A binder for this site has to cover a patch of nonpolar side chains while also accommodating the polar loops and charged groups around it, which give up water only at a cost. The target is a bacterial BFN domain-containing protein, and the binder is a 78-residue minibinder. Every structure and binding effect described here comes from computation, not measurement.

Target sequence: MNTSVIQVTVKGVMPTVNGCAVFLGNDDKVFVIYVDHSVGNAISMAINGVKKERPLTHDLISSMLIGLEAKISRIVINDKQESTFFARIFIEMSNEVDTKIIELDARPSDSIVLSLQNNVPIYVAEQVFTTTEDMSSILERVLKQQSDEQEGK

Starting binder sequence: HRVKFANLSEEENEDFYDAFMMKFIQHNGPGYSSDKEAFERAVDKALAETKAEFEAKGKKLSDKELEEFKQVFIKRYQ

Modelled complex:
């Protein structure tokens, strides 16, 4: 049995009382994950192309990979246990002779930041994606509110 | 399946659910799925705010139906 994945992108972010809601999906379906304030800020900065004077933790991780001649190839949100999501980061180390693949267990939140910073795809295991509730209509409301707030300034 | 309110049209019931979900997302947080008290507080806050929004529009919502909505949502979501 093969294991299928579905490519997703960050469709929106919403600051919340207790952190940040991150909307992930494709044209057919959107689901939400909840992250803390600091990671939520990192995601927002990555999406908006915010220039930083000093590297934050995720920037430091990316710099370490460059120094080690390694690169992130993709992330996969591969499991969900009672509404908690789990992710894997795939790292490729290549030289002229060999290629090694390193798979790291990671929080989906950190994985998303690294994906955005390194411009690599985000995948969700199909069995995980099918268990999520579709939040597309909610995302539409969130995006409309954000647009209205900017216009009302 | 969702609980539907007798005083609301089908469209208004869909609007109620979406408004509730948006407020629930606002009050939910990382790790709440494993913290029953925090989860239920988020549900209670979202439901109270959504009730207030609809009552401001002149829609009276049954307390019995609101409690059924809460219990069905908690059971389905957990």
């Amino acid at each position: 049995m093969n294991t299928s994945v579905i490519q997703v992108t960050v469709k929106g972010v919403m600051p919340t009382v207790n952190g940040c809601a991150v909307f992930l999906g494709n044209d057919d379906k959107v689901f939400v994950i909840y992250v803390d304030h600091s990671v939520g800020n990192a995601i927002s900065m990555a999406i908006n192309g915010v220039k930083k004077e000093r590297p934050l933790t995720h920037d430091l991780i990316s710099s370490m990979l460059i120094g080690l001649e390694a690169k992130i190839s993709r992330i996969v949100i591969n499991d969900k246990q009672e509404s908690t999501f789990f992710a894997r980061i795939f790292i490729e180390m290549s030289n002229e002779v060999d290629t090694k693949i390193i798979e790291l267990d990671a929080r989906p939140s950190d994985s998303i930041v690294l994906s955005l910073q390194n411009n690599v795809p985000i995948y969700v295991a199909e069995q995980v994606f099918t268990t999520t509730e579709d939040m597309s209509s909610i995302l539409e409301r969130v995006l409309k509110q954000q647009s209205d707030e900017q216009e009302g300034k | 399946h969702r609980v539907k309110f007798a005083n609301l049209s089908e469209e208004e019931n869909e609007d109620f659910y979406d408004a509730f979900m948006m407020k629930f997302i606002q009050h939910n947080g990382p790790g709440y799925s494993s913290d029953k008290e925090a989860f239920e507080r988020a549900v209670d806050k979202a439901l109270a705010e959504t009730k207030a929004e609809f009552e401001a529009k002149g829609k009276k919502l049954s307390d019995k139906e609101l409690e059924e909505f809460k219990q069905v949502f908690i059971k389905r979501y957990q």

Each round mutates the working design, meaning the best binder so far, and is judged against it. Mutations are always in the binder, and target residues are marked as such.

Q: Loop residue N28 rests against target Y34, and R76 in helix 3 grazes target E133. What does N28→R/R76→K do?

A: Predicted affinity is lower, so the starting binder remains the working design. R28 keeps target Y34 and hydrogen-bonds to target S83, while K76 settles against target E133. Elsewhere, D18 loses its hydrogen bond to target S137, M22 leaves target I138 and P30 leaves target Y34. These losses may outweigh the gains.

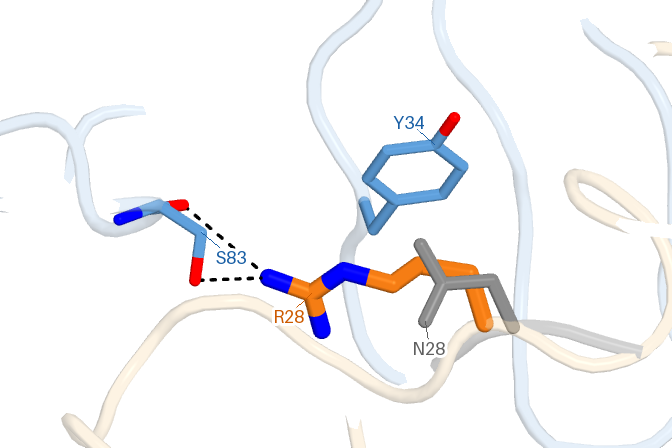
N28→R beside target Y34 and S83, with the old side chain gray, the new one orange and target residues blue. Each close-up shows one of several predicted models, with close polar atoms joined by dashes; the text follows the consensus of the predictions, so the two can differ.

Q: M22 in helix 1 lies against target I138, R141 and V142, and loop residue Y32 hydrogen-bonds to target N18. How does M22→I/Y32→W fare?

A: It is predicted to bind more weakly. I22 keeps target R141 and V142 but misses I138, W32 finds no steady partner, and D18 loses its bond to target S137. Tryptophan lacks tyrosine's hydroxyl, which may account for part of the cost.

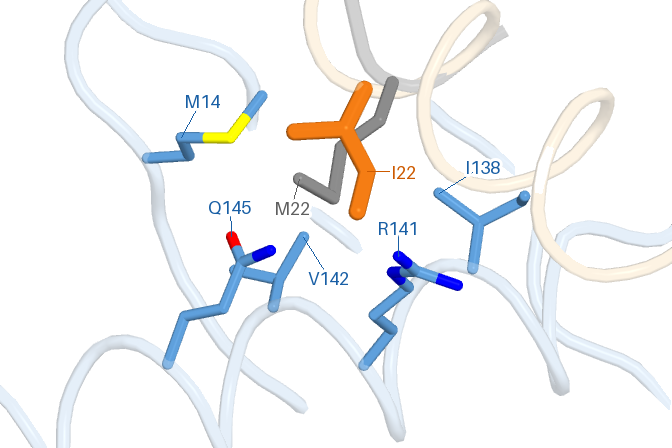
M22→I with target M14, I138, R141, V142 and Q145.

Q: D15 in helix 1 forms a salt bridge with target R141, while loop residue S33 skims target E82, S83 and T84. What follows from D15→P/S33→P?

A: The predicted effect is negative. P33 meets target E82, but P15 has no lasting contact. Proline removes the charge that paired with the arginine and has no backbone NH to support a helix, so position 15 is a plausible cause.

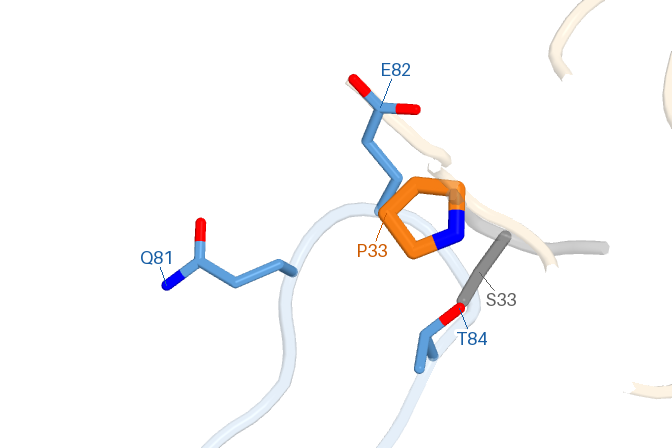
S33→P near target Q81, E82 and T84, with the old binder laid onto the new pose.

Q: In helix 1, Y17 hydrogen-bonds to target E133, and the backbone of H27 bonds to target N18. What is the effect of Y17→I/H27→K?

A: Predicted binding is far weaker, and the binder cannot be placed reliably. Isoleucine cannot replace tyrosine's hydrogen bond, but without trustworthy contacts the size of the drop is unexplained.

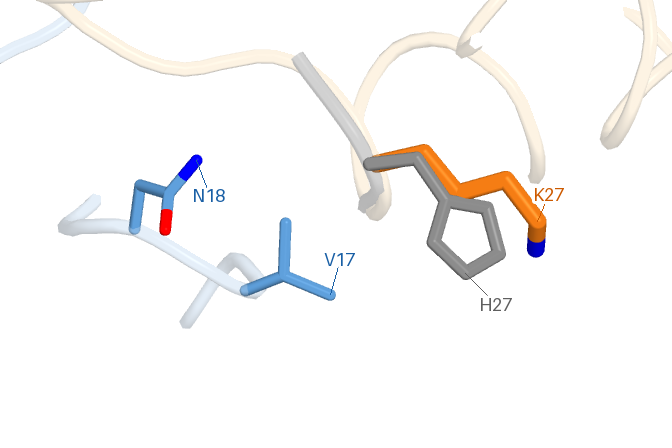
H27→K beside target V17 and N18.

Q: M22 touches target I138, R141 and V142, and loop residue P30 sits on target Y34 and V35. How does M22→V/P30→E compare?

A: Predicted affinity is about the same, and the working design stays. V22 retains target R141 and V142, while E30 only brushes target N18 and Y34. Reaching target I138 from position 22 seems dispensable here, unless the mutations offset each other.

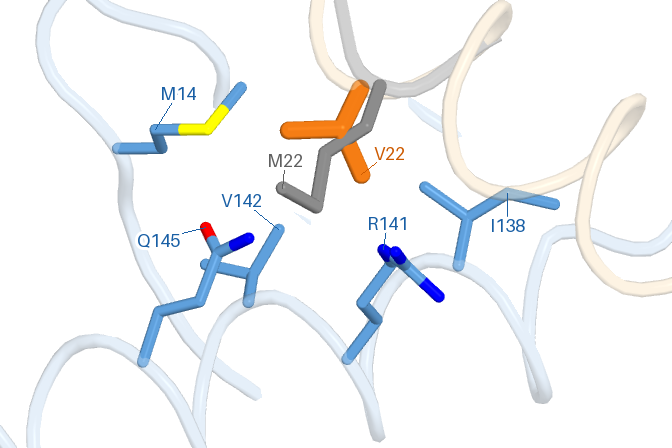
M22→V with target M14, I138, R141, V142 and Q145.

Q: In the binder's loop, N28 contacts target Y34, and G31 has no steady partner. What happens with N28→E/G31→Q?

A: Predicted binding is stronger, and both mutations enter the working design. E28 lies against target T16, N18 and Y34, hydrogen-bonding to target T16 and N18 and to the backbone of target N18 and G19. Q31 rests on target Y34 and bonds through its own backbone to target S83. S34 gains a bond to target E82, while Y17 loses its bond to target E133. A carboxylate probably suits the target loop's hydrogen-bond donors, though either mutation could supply the gain.

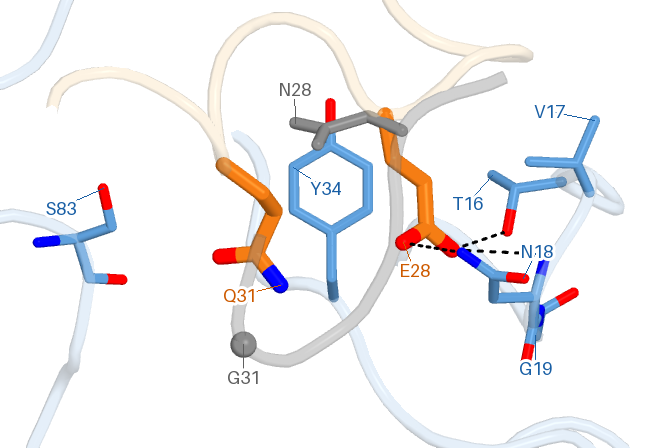
N28→E/G31→Q with target T16, V17, N18, G19, Y34 and S83.

Q: E28 now bonds to the target's T16–G19 loop, and Y77 in helix 3 hydrogen-bonds to target E133. What comes of E28→L/Y77→S?

A: The pair is computed to be highly unfavorable, with no dependable bound arrangement. Leucine's side chain cannot form hydrogen bonds, and serine is probably too short to reach target E133.

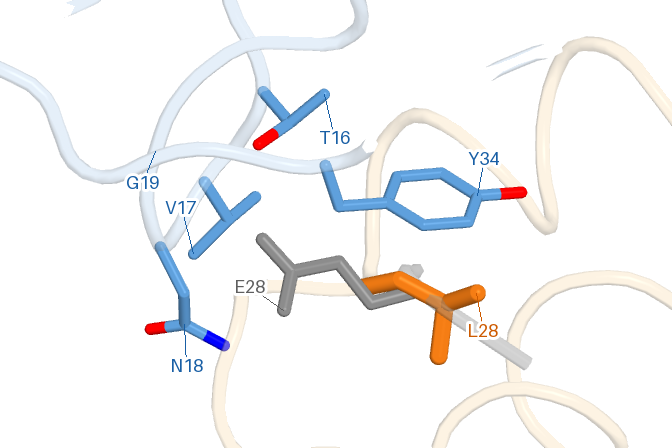
E28→L beside target T16–G19 and Y34.

Q: I25 in helix 1 nestles among target M14, V32, Y34, M135 and I138, and S33 hydrogen-bonds to target S83. What does I25→W/S33→N do?

A: Predicted affinity is much lower. W25 keeps target V32, Y34 and M135, and its backbone bonds to that tyrosine, but it loses target M14 and I138. N33 only grazes target S83, while M21 parts from target M135 and Y77 from target E133. The indole may be too bulky for this nonpolar patch, displacing its neighbors.

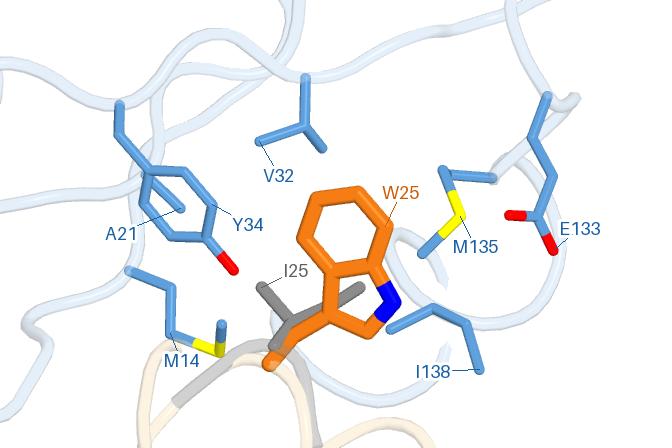
I25→W among target M14, A21, V32, Y34, E133, M135 and I138.

Q: D18 in helix 1 hydrogen-bonds to target S137, and E28 engages the target's T16–G19 loop. How does D18→T/E28→F fare?

A: It is predicted to bind far more weakly, and its position on the target is uncertain. A phenyl ring offers the polar loop no substitute for a carboxylate, and threonine may not keep the bond to target S137.

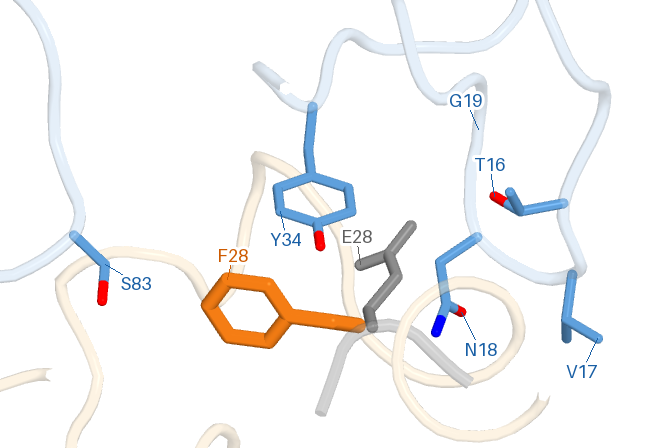
E28→F with target T16–G19, Y34 and S83.

Q: H27, at the end of helix 1, now just brushes target V17, and P30 rests on target Y34. What follows from H27→Y/P30→L?

A: This variant is predicted to bind more tightly and becomes the working design. Y27 leans on target V17. L30 spreads across target V32, Y34 and M135, and its backbone hydrogen-bonds to target Y34. Both larger side chains probably bury more nonpolar surface, though their shares cannot be separated.

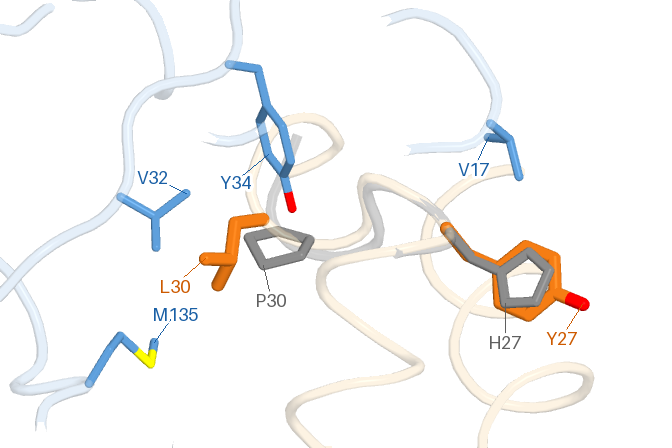
H27→Y/P30→L with target V17, V32, Y34 and M135.

Q: I25 contacts target M14, V32, Y34 and M135, while E28 bonds to target T16, N18 and G19. What is the effect of I25→A/E28→R?

A: The predicted effect is strongly negative, and no credible complex emerges. Alanine probably leaves a gap over the nonpolar patch, while arginine puts a long hydrogen-bond donor where an acceptor seems to fit.

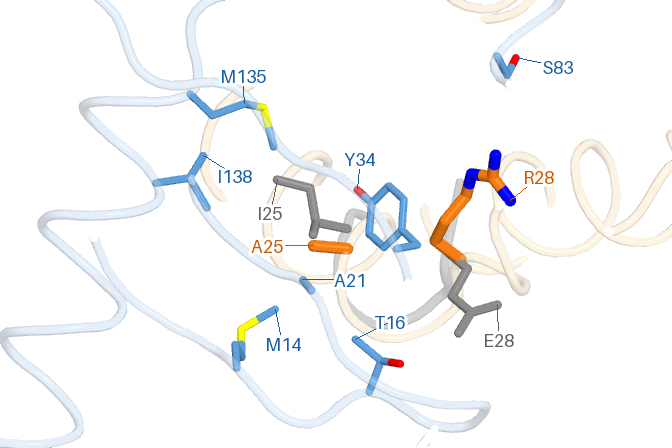
I25→A/E28→R with target M14, T16, A21, Y34, S83, M135 and I138.

Q: Y27 covers target V17, and E28 hydrogen-bonds to the same target loop. How does Y27→H/E28→I compare?

A: Predicted binding is much weaker. H27 hardly reaches target V17, and I28 retains only target Y34. M22 also loses target I138, and I25 loses target V32. Although L30 gains contacts, removing the polar bonds at position 28 may unsettle helix 1.

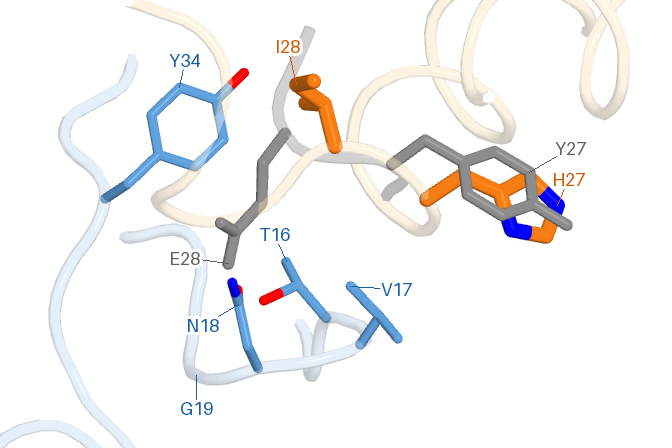
Y27→H/E28→I beside target T16–G19 and Y34.

Q: Next to E28 and its bonds to the target loop, G29 lightly touches target Y34. What happens with E28→H/G29→A?

A: Predicted affinity is far lower. H28 rests on target Y34 without those bonds, and A29 skims target N18. M22 slips off target M14 and I138, and I25 off target V32. Polarity alone seems insufficient at position 28, though losing glycine's flexibility could also matter.

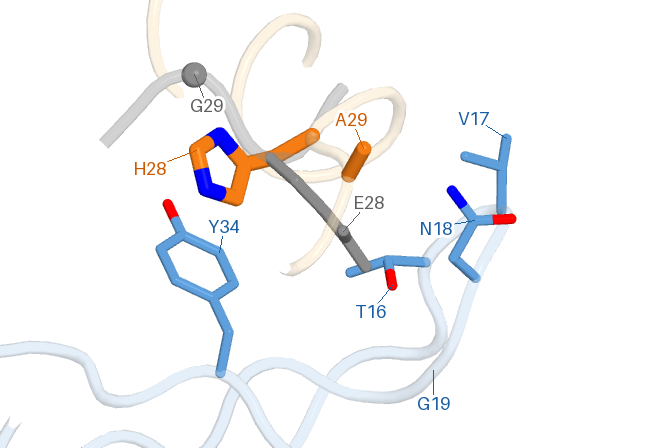
E28→H/G29→A with target T16–G19 and Y34.

Q: D18 bonds to target S137, and E28 to target T16, N18 and G19. What comes of D18→E/E28→M?

A: The change is computed to be very unfavorable. E18 keeps the bond to target S137 and adds a salt bridge with target R141, but M28 scarcely meets target N18 and Y34. M22 and I25 again lose nonpolar contacts. Since position 18 gains interactions, the methionine is the likelier cause.

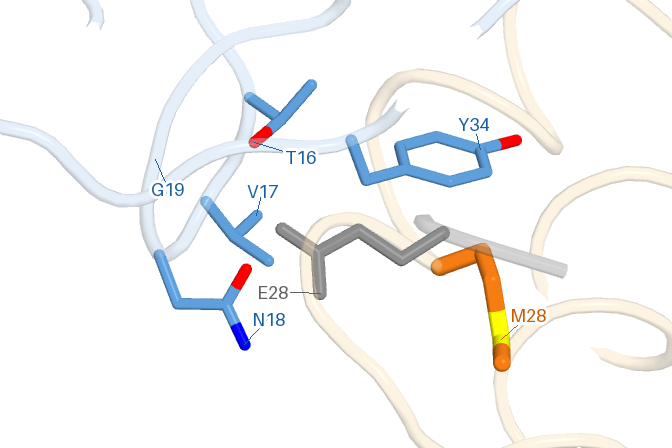
E28→M near target T16–G19 and Y34.

Q: E28 bonds to the target's T16–G19 loop, and binder loop residue S34 hydrogen-bonds to target E82. What does E28→N/S34→N do?

A: Predicted binding is essentially unchanged, and neither mutation is kept. N28 hydrogen-bonds to target T16 and the backbone of target N18, N34 preserves the bond to target E82, and Y32 gains one to target N18. An amide can also accept hydrogen bonds, which suggests that this ability matters more at position 28 than negative charge.

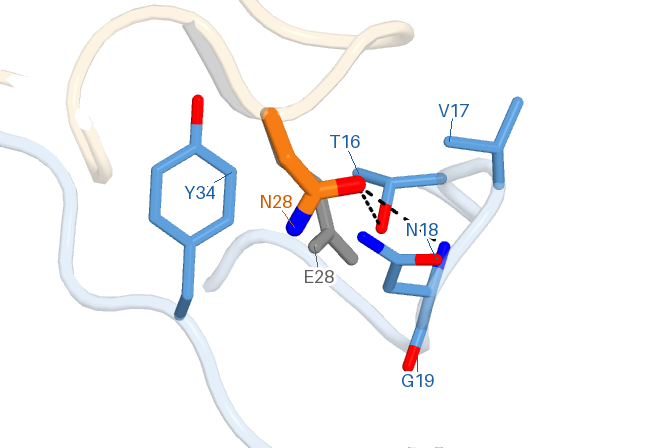
E28→N beside target T16–G19 and Y34.

Q: A19 in helix 1 grazes target R141, and E28 bonds to target T16, N18 and G19. How does A19→L/E28→P fare?

A: The predicted effect is sharply negative, leaving no reliable contacts to inspect. Proline removes the side-chain acceptors and restricts the loop's backbone, either of which could hurt. The part played by L19 is unknown.

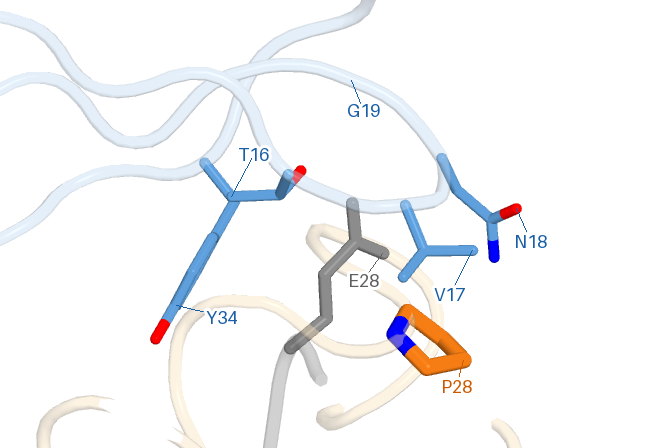
E28→P with target T16–G19 and Y34.

Q: L30 covers target V32, Y34 and M135, while S33 skims target E82 and S83. What follows from L30→V/S33→Y?

A: The variant is predicted to bind much more weakly. V30 touches only target Y34 and loses the backbone bond to it, Y33 makes only slight contact with target S83, and Q26 leaves target M14. Valine is probably too short to span the patch, and the tyrosine offers little in return.

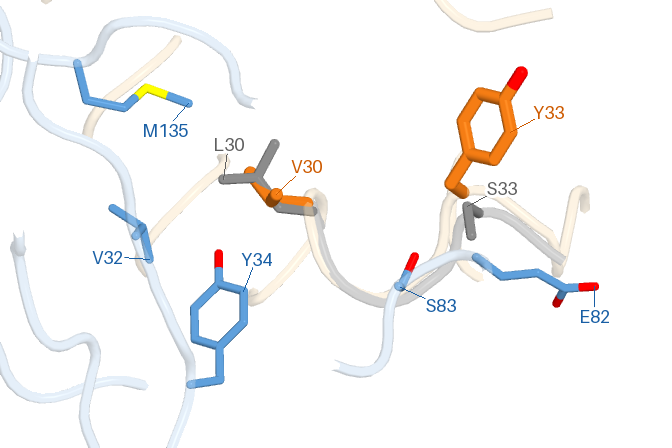
L30→V/S33→Y with target V32, Y34, E82, S83 and M135.

Q: E28 hydrogen-bonds to the target's T16–G19 loop, and G29 brushes target Y34. What is the effect of E28→H/G29→I?

A: Predicted affinity is much lower. I29 lies against target V17 and N18, but H28 keeps only target Y34, and M22 and I25 lose the same contacts as with E28→H/G29→A. Added nonpolar contact with the target loop apparently cannot replace the hydrogen bonds.

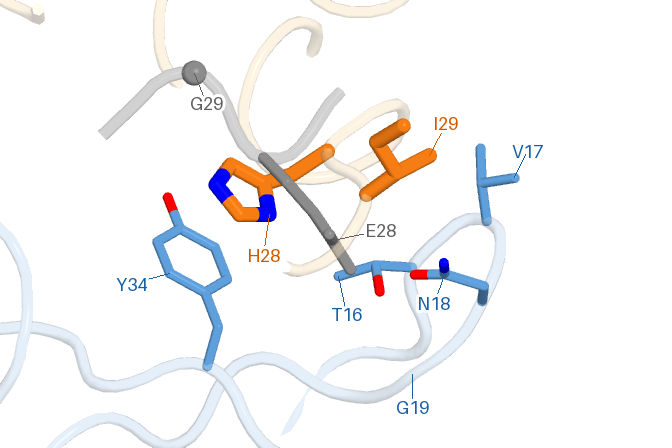
E28→H/G29→I near target T16–G19 and Y34.

Q: F24 in helix 1 lightly touches target Y34, and the binder's S34 hydrogen-bonds to target E82. What happens with F24→S/S34→Y?

A: Predicted binding is far weaker. S24 still grazes target Y34, while the binder's new Y34 merely skims target E82 and S83. I25 loses its backbone bond to target Y34, Q26 leaves target M14, and E28 leaves target V17. The lost bond to target E82 may contribute, and F24 may support the binder's own fold, which these contacts cannot show.

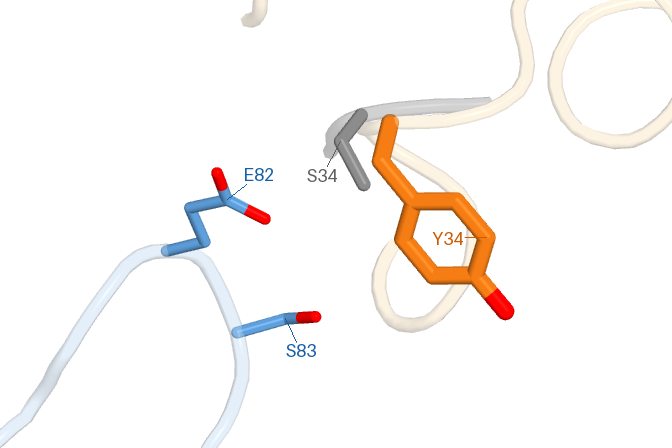
S34→Y beside target E82 and S83.

The best design overall carries H27→Y/N28→E/P30→L/G31→Q, and its predicted affinity is far higher than that of the starting binder, with a confidently modelled interface.

Final binder sequence: HRVKFANLSEEENEDFYDAFMMKFIQYEGLQYSSDKEAFERAVDKALAETKAEFEAKGKKLSDKELEEFKQVFIKRYQ

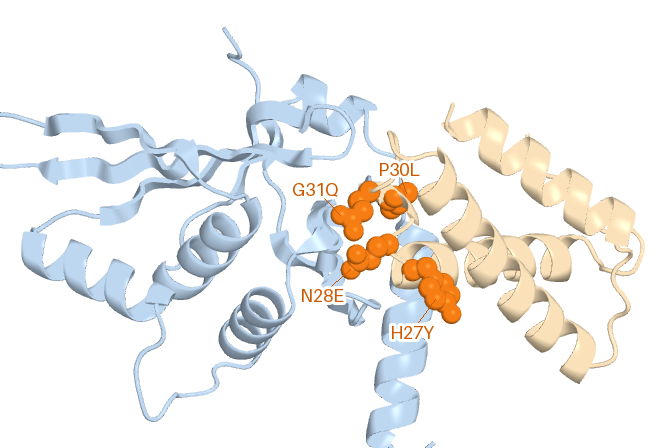
The final complex, with the target pale blue, the binder pale orange and side chains that differ from the start as orange spheres.

The predictions favor a nonpolar center in which M21, M22, I25 and L30 cover target M14, V32, Y34, M135, I138 and V142. Medium-sized aliphatic side chains suit positions 25 and 30, while position 22 appears to tolerate valine. Alongside them, an aromatic Y27 covers target V17 and Q31 rests on target Y34. Position 28 favors a carboxylate or amide that can hydrogen-bond to the target's T16–G19 loop, as glutamate and asparagine do. Polar residues complete the rim: D15 and E53 pair with target R141, D18 bonds to target S137, S34 to target E82, and Y77 to target E133.

The predictions disfavor nonpolar, aromatic or basic side chains at position 28, much larger or smaller ones at 25, valine in place of L30, proline at 15, and tyrosine at 34 together with serine at 24. Because every round pairs mutations, each preference at a single position remains an inference.